# Fitting a nanobody to a fructose phosphotransferase

How do you cover a patch where greasy side chains lie among charged ones, without stranding the charges away from water? That is the problem posed by this site of helices, loops and a strand on a bacterial protein-N(pi)-phosphohistidine--D-fructose phosphotransferase. All structures and binding outcomes here are computed predictions, and none comes from an experiment.

Target sequence: MKIVAVTACPTGIAHTYMAADVLTKTAHQLGIQIQVETQGAMGIENLLTPQDIARADIVLIASDIEVEQRGRFTGSKIHCVTIEEVLINPTAVIQRCQEL

Starting nanobody (VHH): EVQLVESGGGLVQPGGSLRLSCAASGRTFSINIMAWYRQAPGKGRELVAGITPNGLEFYADSVKGRFTISRDNAKNTLYLQMNSLRPEDTAVYYCVAEEFYFSEDEDKGTDTKEYWGQGTLVTVSS

Numbering runs sequentially along each chain, with no antibody scheme. Target residues are marked as such, and all others belong to the nanobody. Each variant is made from and compared with the incumbent, the best design so far.

## Variant 1: L56W

L56, in CDR2, rests against target A20. What happens with a much larger tryptophan?

Result: Predicted affinity increases, and L56W is carried forward. W56 reaches target Y17, A20, D21, V36 and T38. Its broad ring probably bridges helix and strand, covering surface that leucine leaves open.

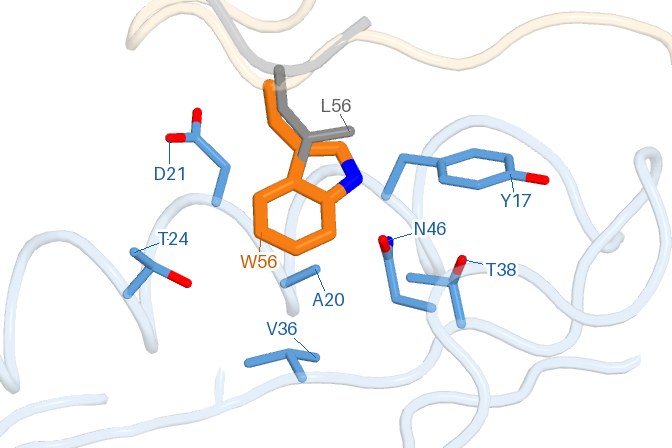
L56W near target Y17, A20, D21, V36 and T38, with the old side chain gray, the new one orange and target residues blue. In every panel, a dashed line is a polar contact in that particular model; the description keeps to bonds found in a majority of the models.

## Variant 2: W56I and G109N

W56 spans that helix and strand, while G109 in CDR3 grazes target E84. How do isoleucine and asparagine compare?

Result: The pair ranks lower. I56 keeps only target A20 and D21, while N109 gains a backbone hydrogen bond to target E84 and contact with target I88. Lost coverage may outweigh those gains, though neither mutation is tested alone.

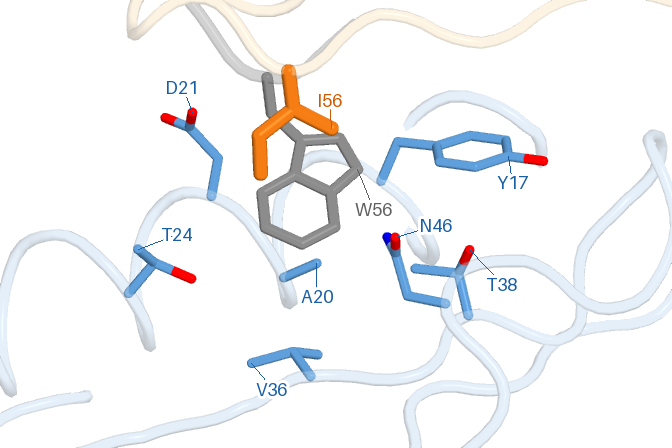
W56I beside target Y17, A20, D21, V36 and T38.

## Variant 3: Y59F

Y59, in CDR2, brushes target M42 and E45. Does its hydroxyl matter?

Result: Predicted affinity is essentially unchanged, so the incumbent keeps Y59. F59 makes a backbone hydrogen bond to target E45, and the hydroxyl appears to contribute little.

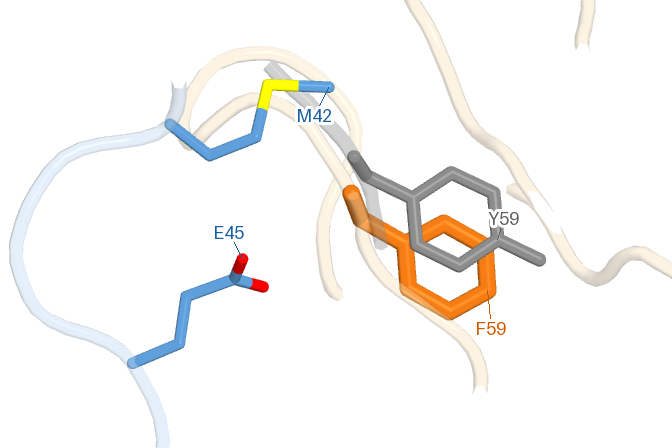
Y59F with target M42 and E45.

## Variant 4: I33V and F58E

I33 in CDR1 touches target A14 and M18, and F58 in CDR2 lies against target Y17 and M42. What if the first shrinks and the second becomes acidic?

Result: The mutations are predicted to impair binding severely, and no reliable pose emerges. A charge against nonpolar surface could be costly, but the shorter valine may also contribute.

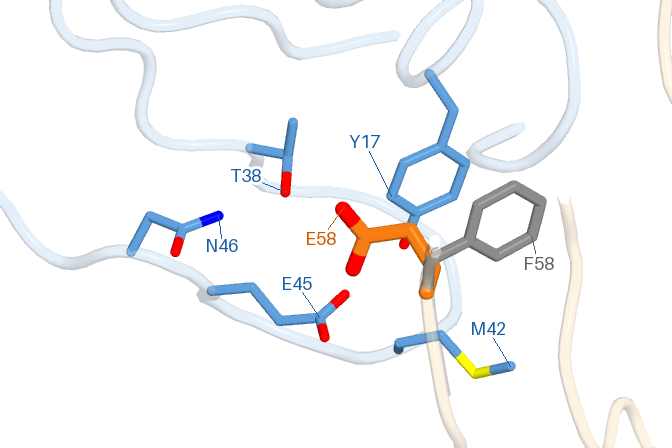
F58E laid onto the earlier design's pose, near target Y17, M42 and E45.

## Variant 5: Y59V and F102D

Y59 skims target M42 and E45, while F102 in CDR3 covers target L87 and I88. Can valine and aspartate take their places?

Result: This variant ranks far lower and cannot be placed with confidence. Aspartate seems a poor partner for two hydrocarbon side chains, although its effect is not separated from that of Y59V.

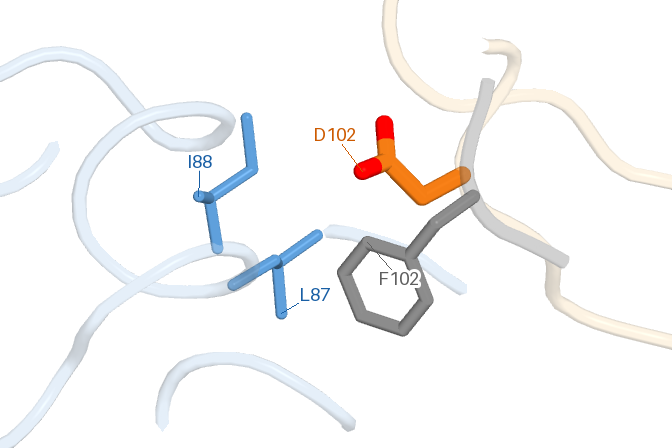
F102D with target L87 and I88.

## Variant 6: F58N

The F58 ring meets target Y17 and M42. How does a small, neutral amide fare there?

Result: Predicted affinity decreases sharply, leaving no dependable pose to inspect. Since asparagine adds no charge, losing the nonpolar ring is the likely cause.

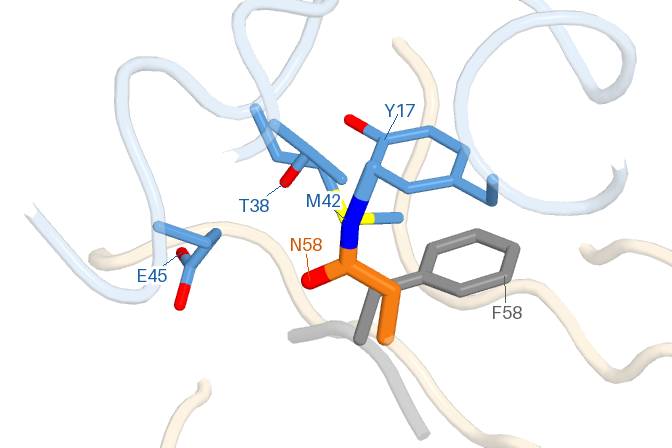
F58N near target Y17, T38, M42 and E45.

## Variant 7: F100L

F100, in CDR3, contacts target A14, H15 and M18. What follows from exchanging its ring for leucine's branched chain?

Result: F100L is predicted to improve binding and joins W56 in the incumbent. L100 sits against target H15 and L87, and E98 gains contact with target A14. A more compact hydrophobe may fit more easily between these helices.

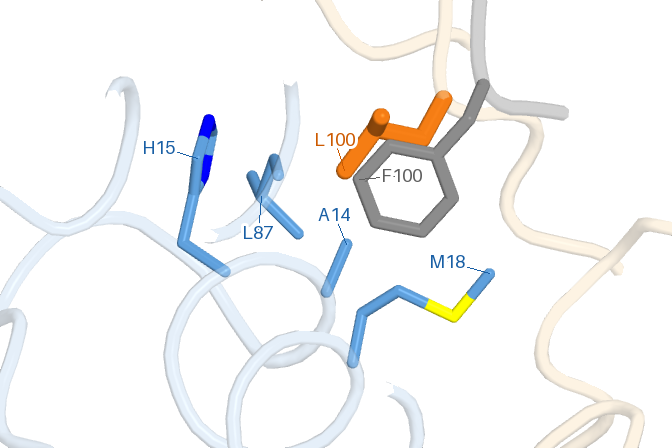
F100L among target A14, H15, M18 and L87.

## Variant 8: F102T

F102 lies across target L87 and I88. What does a short, partly polar threonine do instead?

Result: The variant is predicted to bind much more weakly. T102 makes no lasting contact. N54 also loses its backbone hydrogen bond to target D21, while A60 and E98 part from target M42 and A14, respectively. The ring may help steady the wider interface.

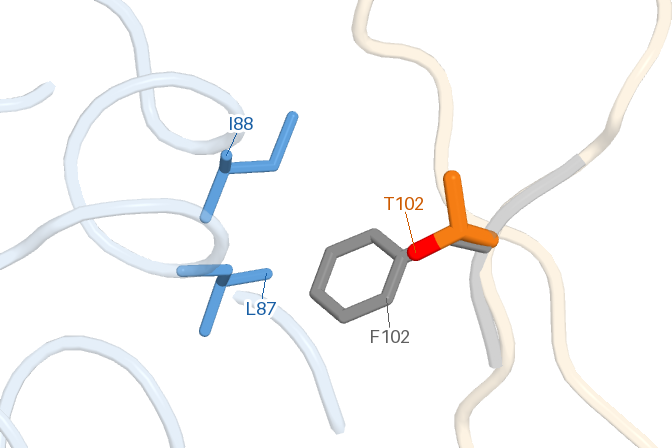
F102T beside target L87 and I88.

## Variant 9: F58H

In this incumbent, F58 touches target I13, Y17 and M42. Can histidine's ring play the same role?

Result: F58H ranks far lower, and its placement is uncertain. Being aromatic is apparently insufficient, perhaps because imidazole is smaller and more polar than a phenyl ring.

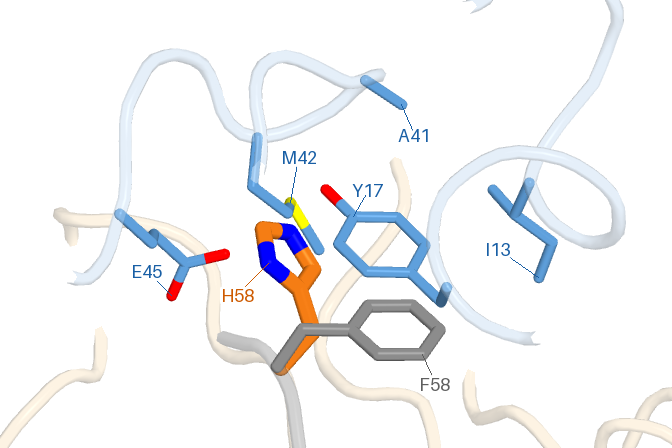
F58H laid onto the earlier design's pose, near target I13, Y17 and M42.

## Variant 10: L100Y

L100 contacts target H15 and L87. How does this spot respond to tyrosine?

Result: Predicted affinity decreases, so L100 stays. Y100 touches target M18 and L87 but gives up target H15. As with phenylalanine, a rigid ring may suit the space less well than leucine.

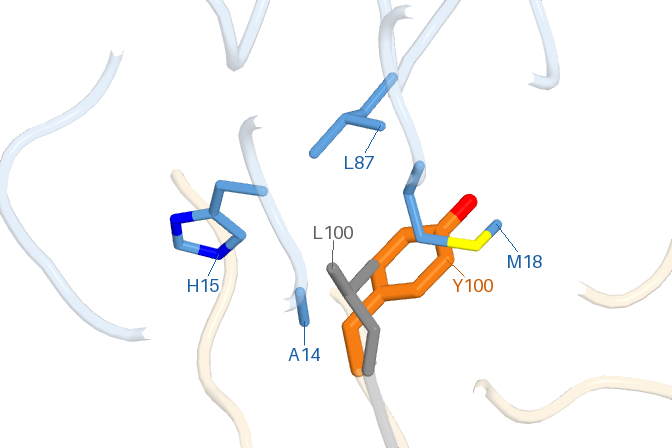
L100Y among target A14, H15, M18 and L87.

## Variant 11: F58Y

F58 sits among target I13, Y17 and M42. What difference does one added hydroxyl make?

Result: It is predicted to impair binding greatly, with no trustworthy pose. The hydroxyl may crowd the target or become buried without a partner, but there are no contacts to settle which.

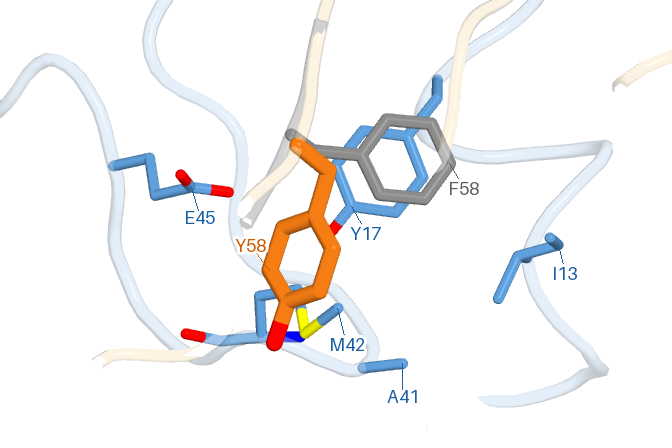
F58Y laid onto the earlier design's pose, near target I13, Y17 and M42.

## Variant 12: W56L

W56 now touches target A20, D21, V36 and T38. With L100 in place, how does the original leucine compare?

Result: The reversion ranks lower. L56 reaches only target A20, supporting the inference that tryptophan's value lies in its wider coverage.

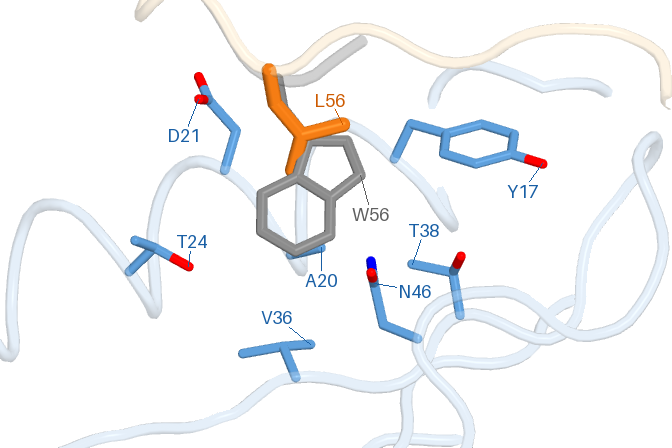
W56L beside target A20, D21, V36 and T38.

## Variant 13: F102R

F102 rests on target L87 and I88, near the acidic target E84. What does a long, positively charged arginine bring?

Result: This variant is predicted to bind more weakly. R102 only grazes target I88. T110 gains hydrogen bonds to target H15 and E84, but these apparently cannot repay the lost hydrophobic contact.

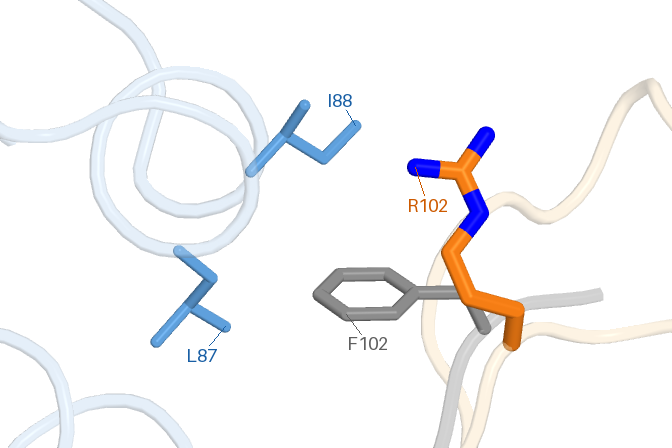
F102R with target L87 and I88.

## Variant 14: T52H

T52, in CDR2, touches target Y17 and D21 and hydrogen bonds to that aspartate. How does histidine, a larger hydrogen bond donor, compare?

Result: Predicted affinity decreases steeply. The nanobody adopts a different pose, with H52 just brushing target M18 and L87. The original arrangement probably lacks room for the ring or depends on threonine's hydrogen bond.

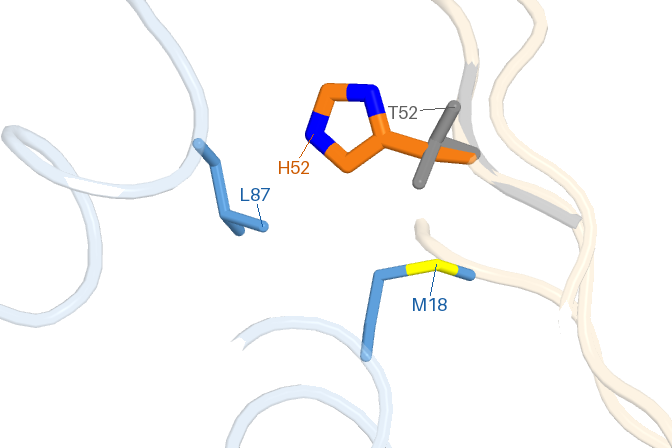
T52H near target M18 and L87, with the old binder laid onto the new pose.

## Variant 15: Y59K and E98I

Y59 lightly touches target M42 and E45, and E98 in CDR3 lies against target A14. What comes of adding a positive charge and removing a negative one?

Result: The variant is predicted to bind more tightly and becomes the incumbent. K59 only skims target M42 and E45, I98 grazes target I13 and A14, and N54 loses a hydrogen bond to target K25. These contacts do not explain the gain. The charge shift might suit the site's acidic residues, but neither mutation can be credited alone.

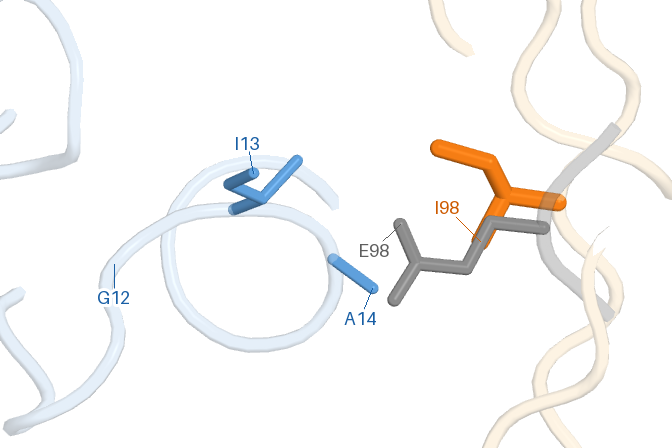
E98I beside target G12, I13 and A14.

## Variant 16: F102W

F102 still covers target L87 and I88. Does a larger aromatic change anything?

Result: The two rank about equally, and F102 is retained. W102 contacts target E84 and I88, apparently exchanging one patch of surface for another with little net effect.

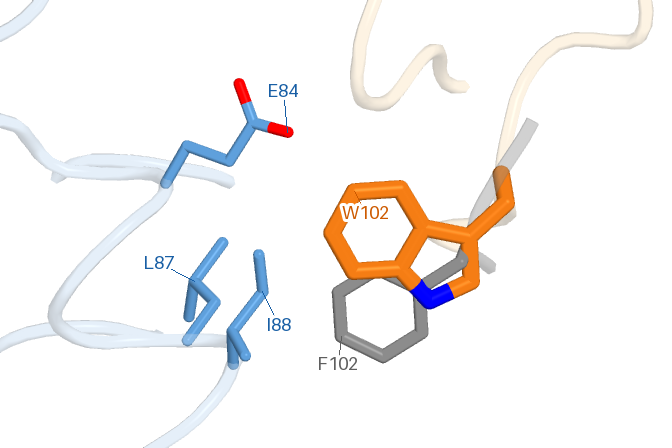
F102W near target E84, L87 and I88.

## Variant 17: N54E and F58H

N54, in CDR2, hydrogen bonds to target D21 and touches target K25, while F58 meets target Y17 and M42. How do glutamate and histidine fare together?

Result: They are predicted to impair binding heavily, and no convincing pose is found. F58H alone carries a large penalty in variant 9 and could suffice here. E54 might also repel target D21.

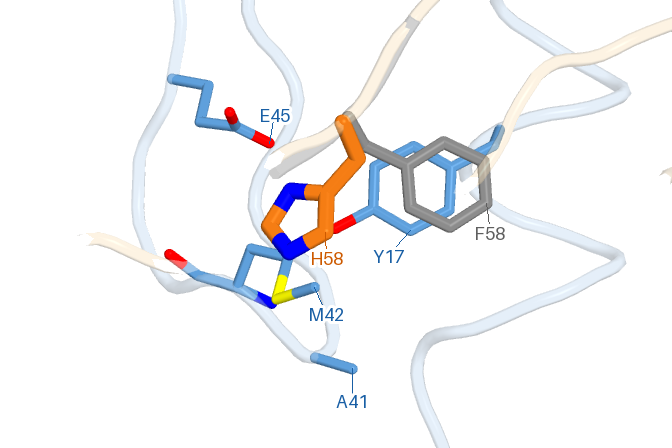
F58H laid onto the earlier design's pose, near target Y17, A41, M42 and E45.

## Variant 18: W56N and G109N

W56 covers target Y17, A20, D21, V36 and T38, whereas G109 scarcely reaches target E84. What if both become asparagine?

Result: The pair ranks far below the incumbent. N56 hydrogen bonds to target D21 and T110 to target E84, but N109 remains marginal and K64 loses its salt bridge to target E45. The new bonds probably cannot replace that bridge and tryptophan's broad contact, though each mutation's share is unknown.

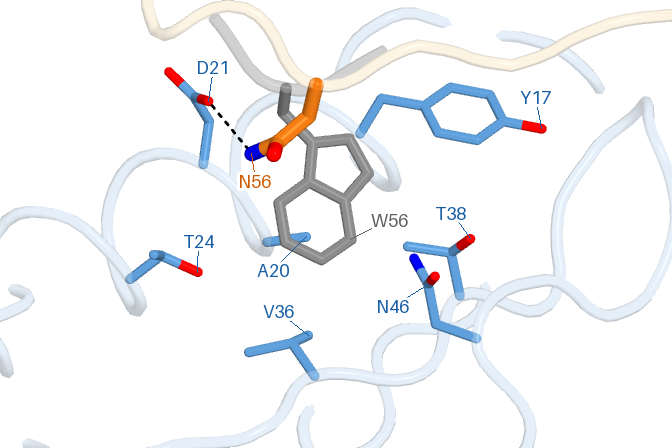
W56N beside target Y17, A20, D21, V36 and T38.

## The final design

Variant 15 is the best overall, carrying L56W, Y59K, E98I and F100L. It ranks far higher than the start, and its interface is predicted with confidence.

Final sequence: EVQLVESGGGLVQPGGSLRLSCAASGRTFSINIMAWYRQAPGKGRELVAGITPNGWEFKADSVKGRFTISRDNAKNTLYLQMNSLRPEDTAVYYCVAIELYFSEDEDKGTDTKEYWGQGTLVTVSS

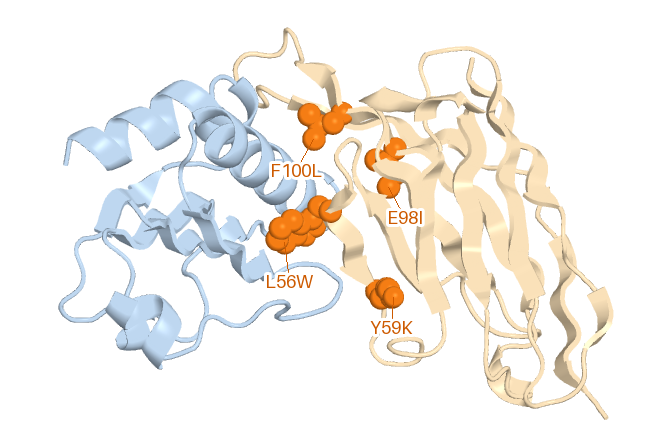
The final complex, with the target pale blue, the binder pale orange and side chains that differ from the start as orange spheres.

## What this target wants

The predictions favor hydrophobic side chains matched in shape to each spot. In CDR2, that means tryptophan at 56, spanning helix and strand, and phenylalanine at 58 against target Y17 and M42, where even tyrosine ranks far lower. In CDR3, they favor leucine at 100 near target H15 and L87, and phenylalanine or tryptophan at 102 by target I88.

Polar contacts accompany this packing in the model: T52 and N54 hydrogen bond to target D21, T110 to target H15, and K64 pairs with target E45. I33 and P53 cover target M18, while framework L47 and A60 meet target M42. Of these supporting positions, only 52 is tested alone. K59 and I98 are favored as a pair, despite little direct contact.

The predictions argue against shrinking 56, replacing F58 with more polar residues, putting histidine at 52, using phenylalanine or tyrosine at 100, and placing small polar or charged residues at 102. In these variants, extra hydrogen bonds do not make up for lost nonpolar coverage.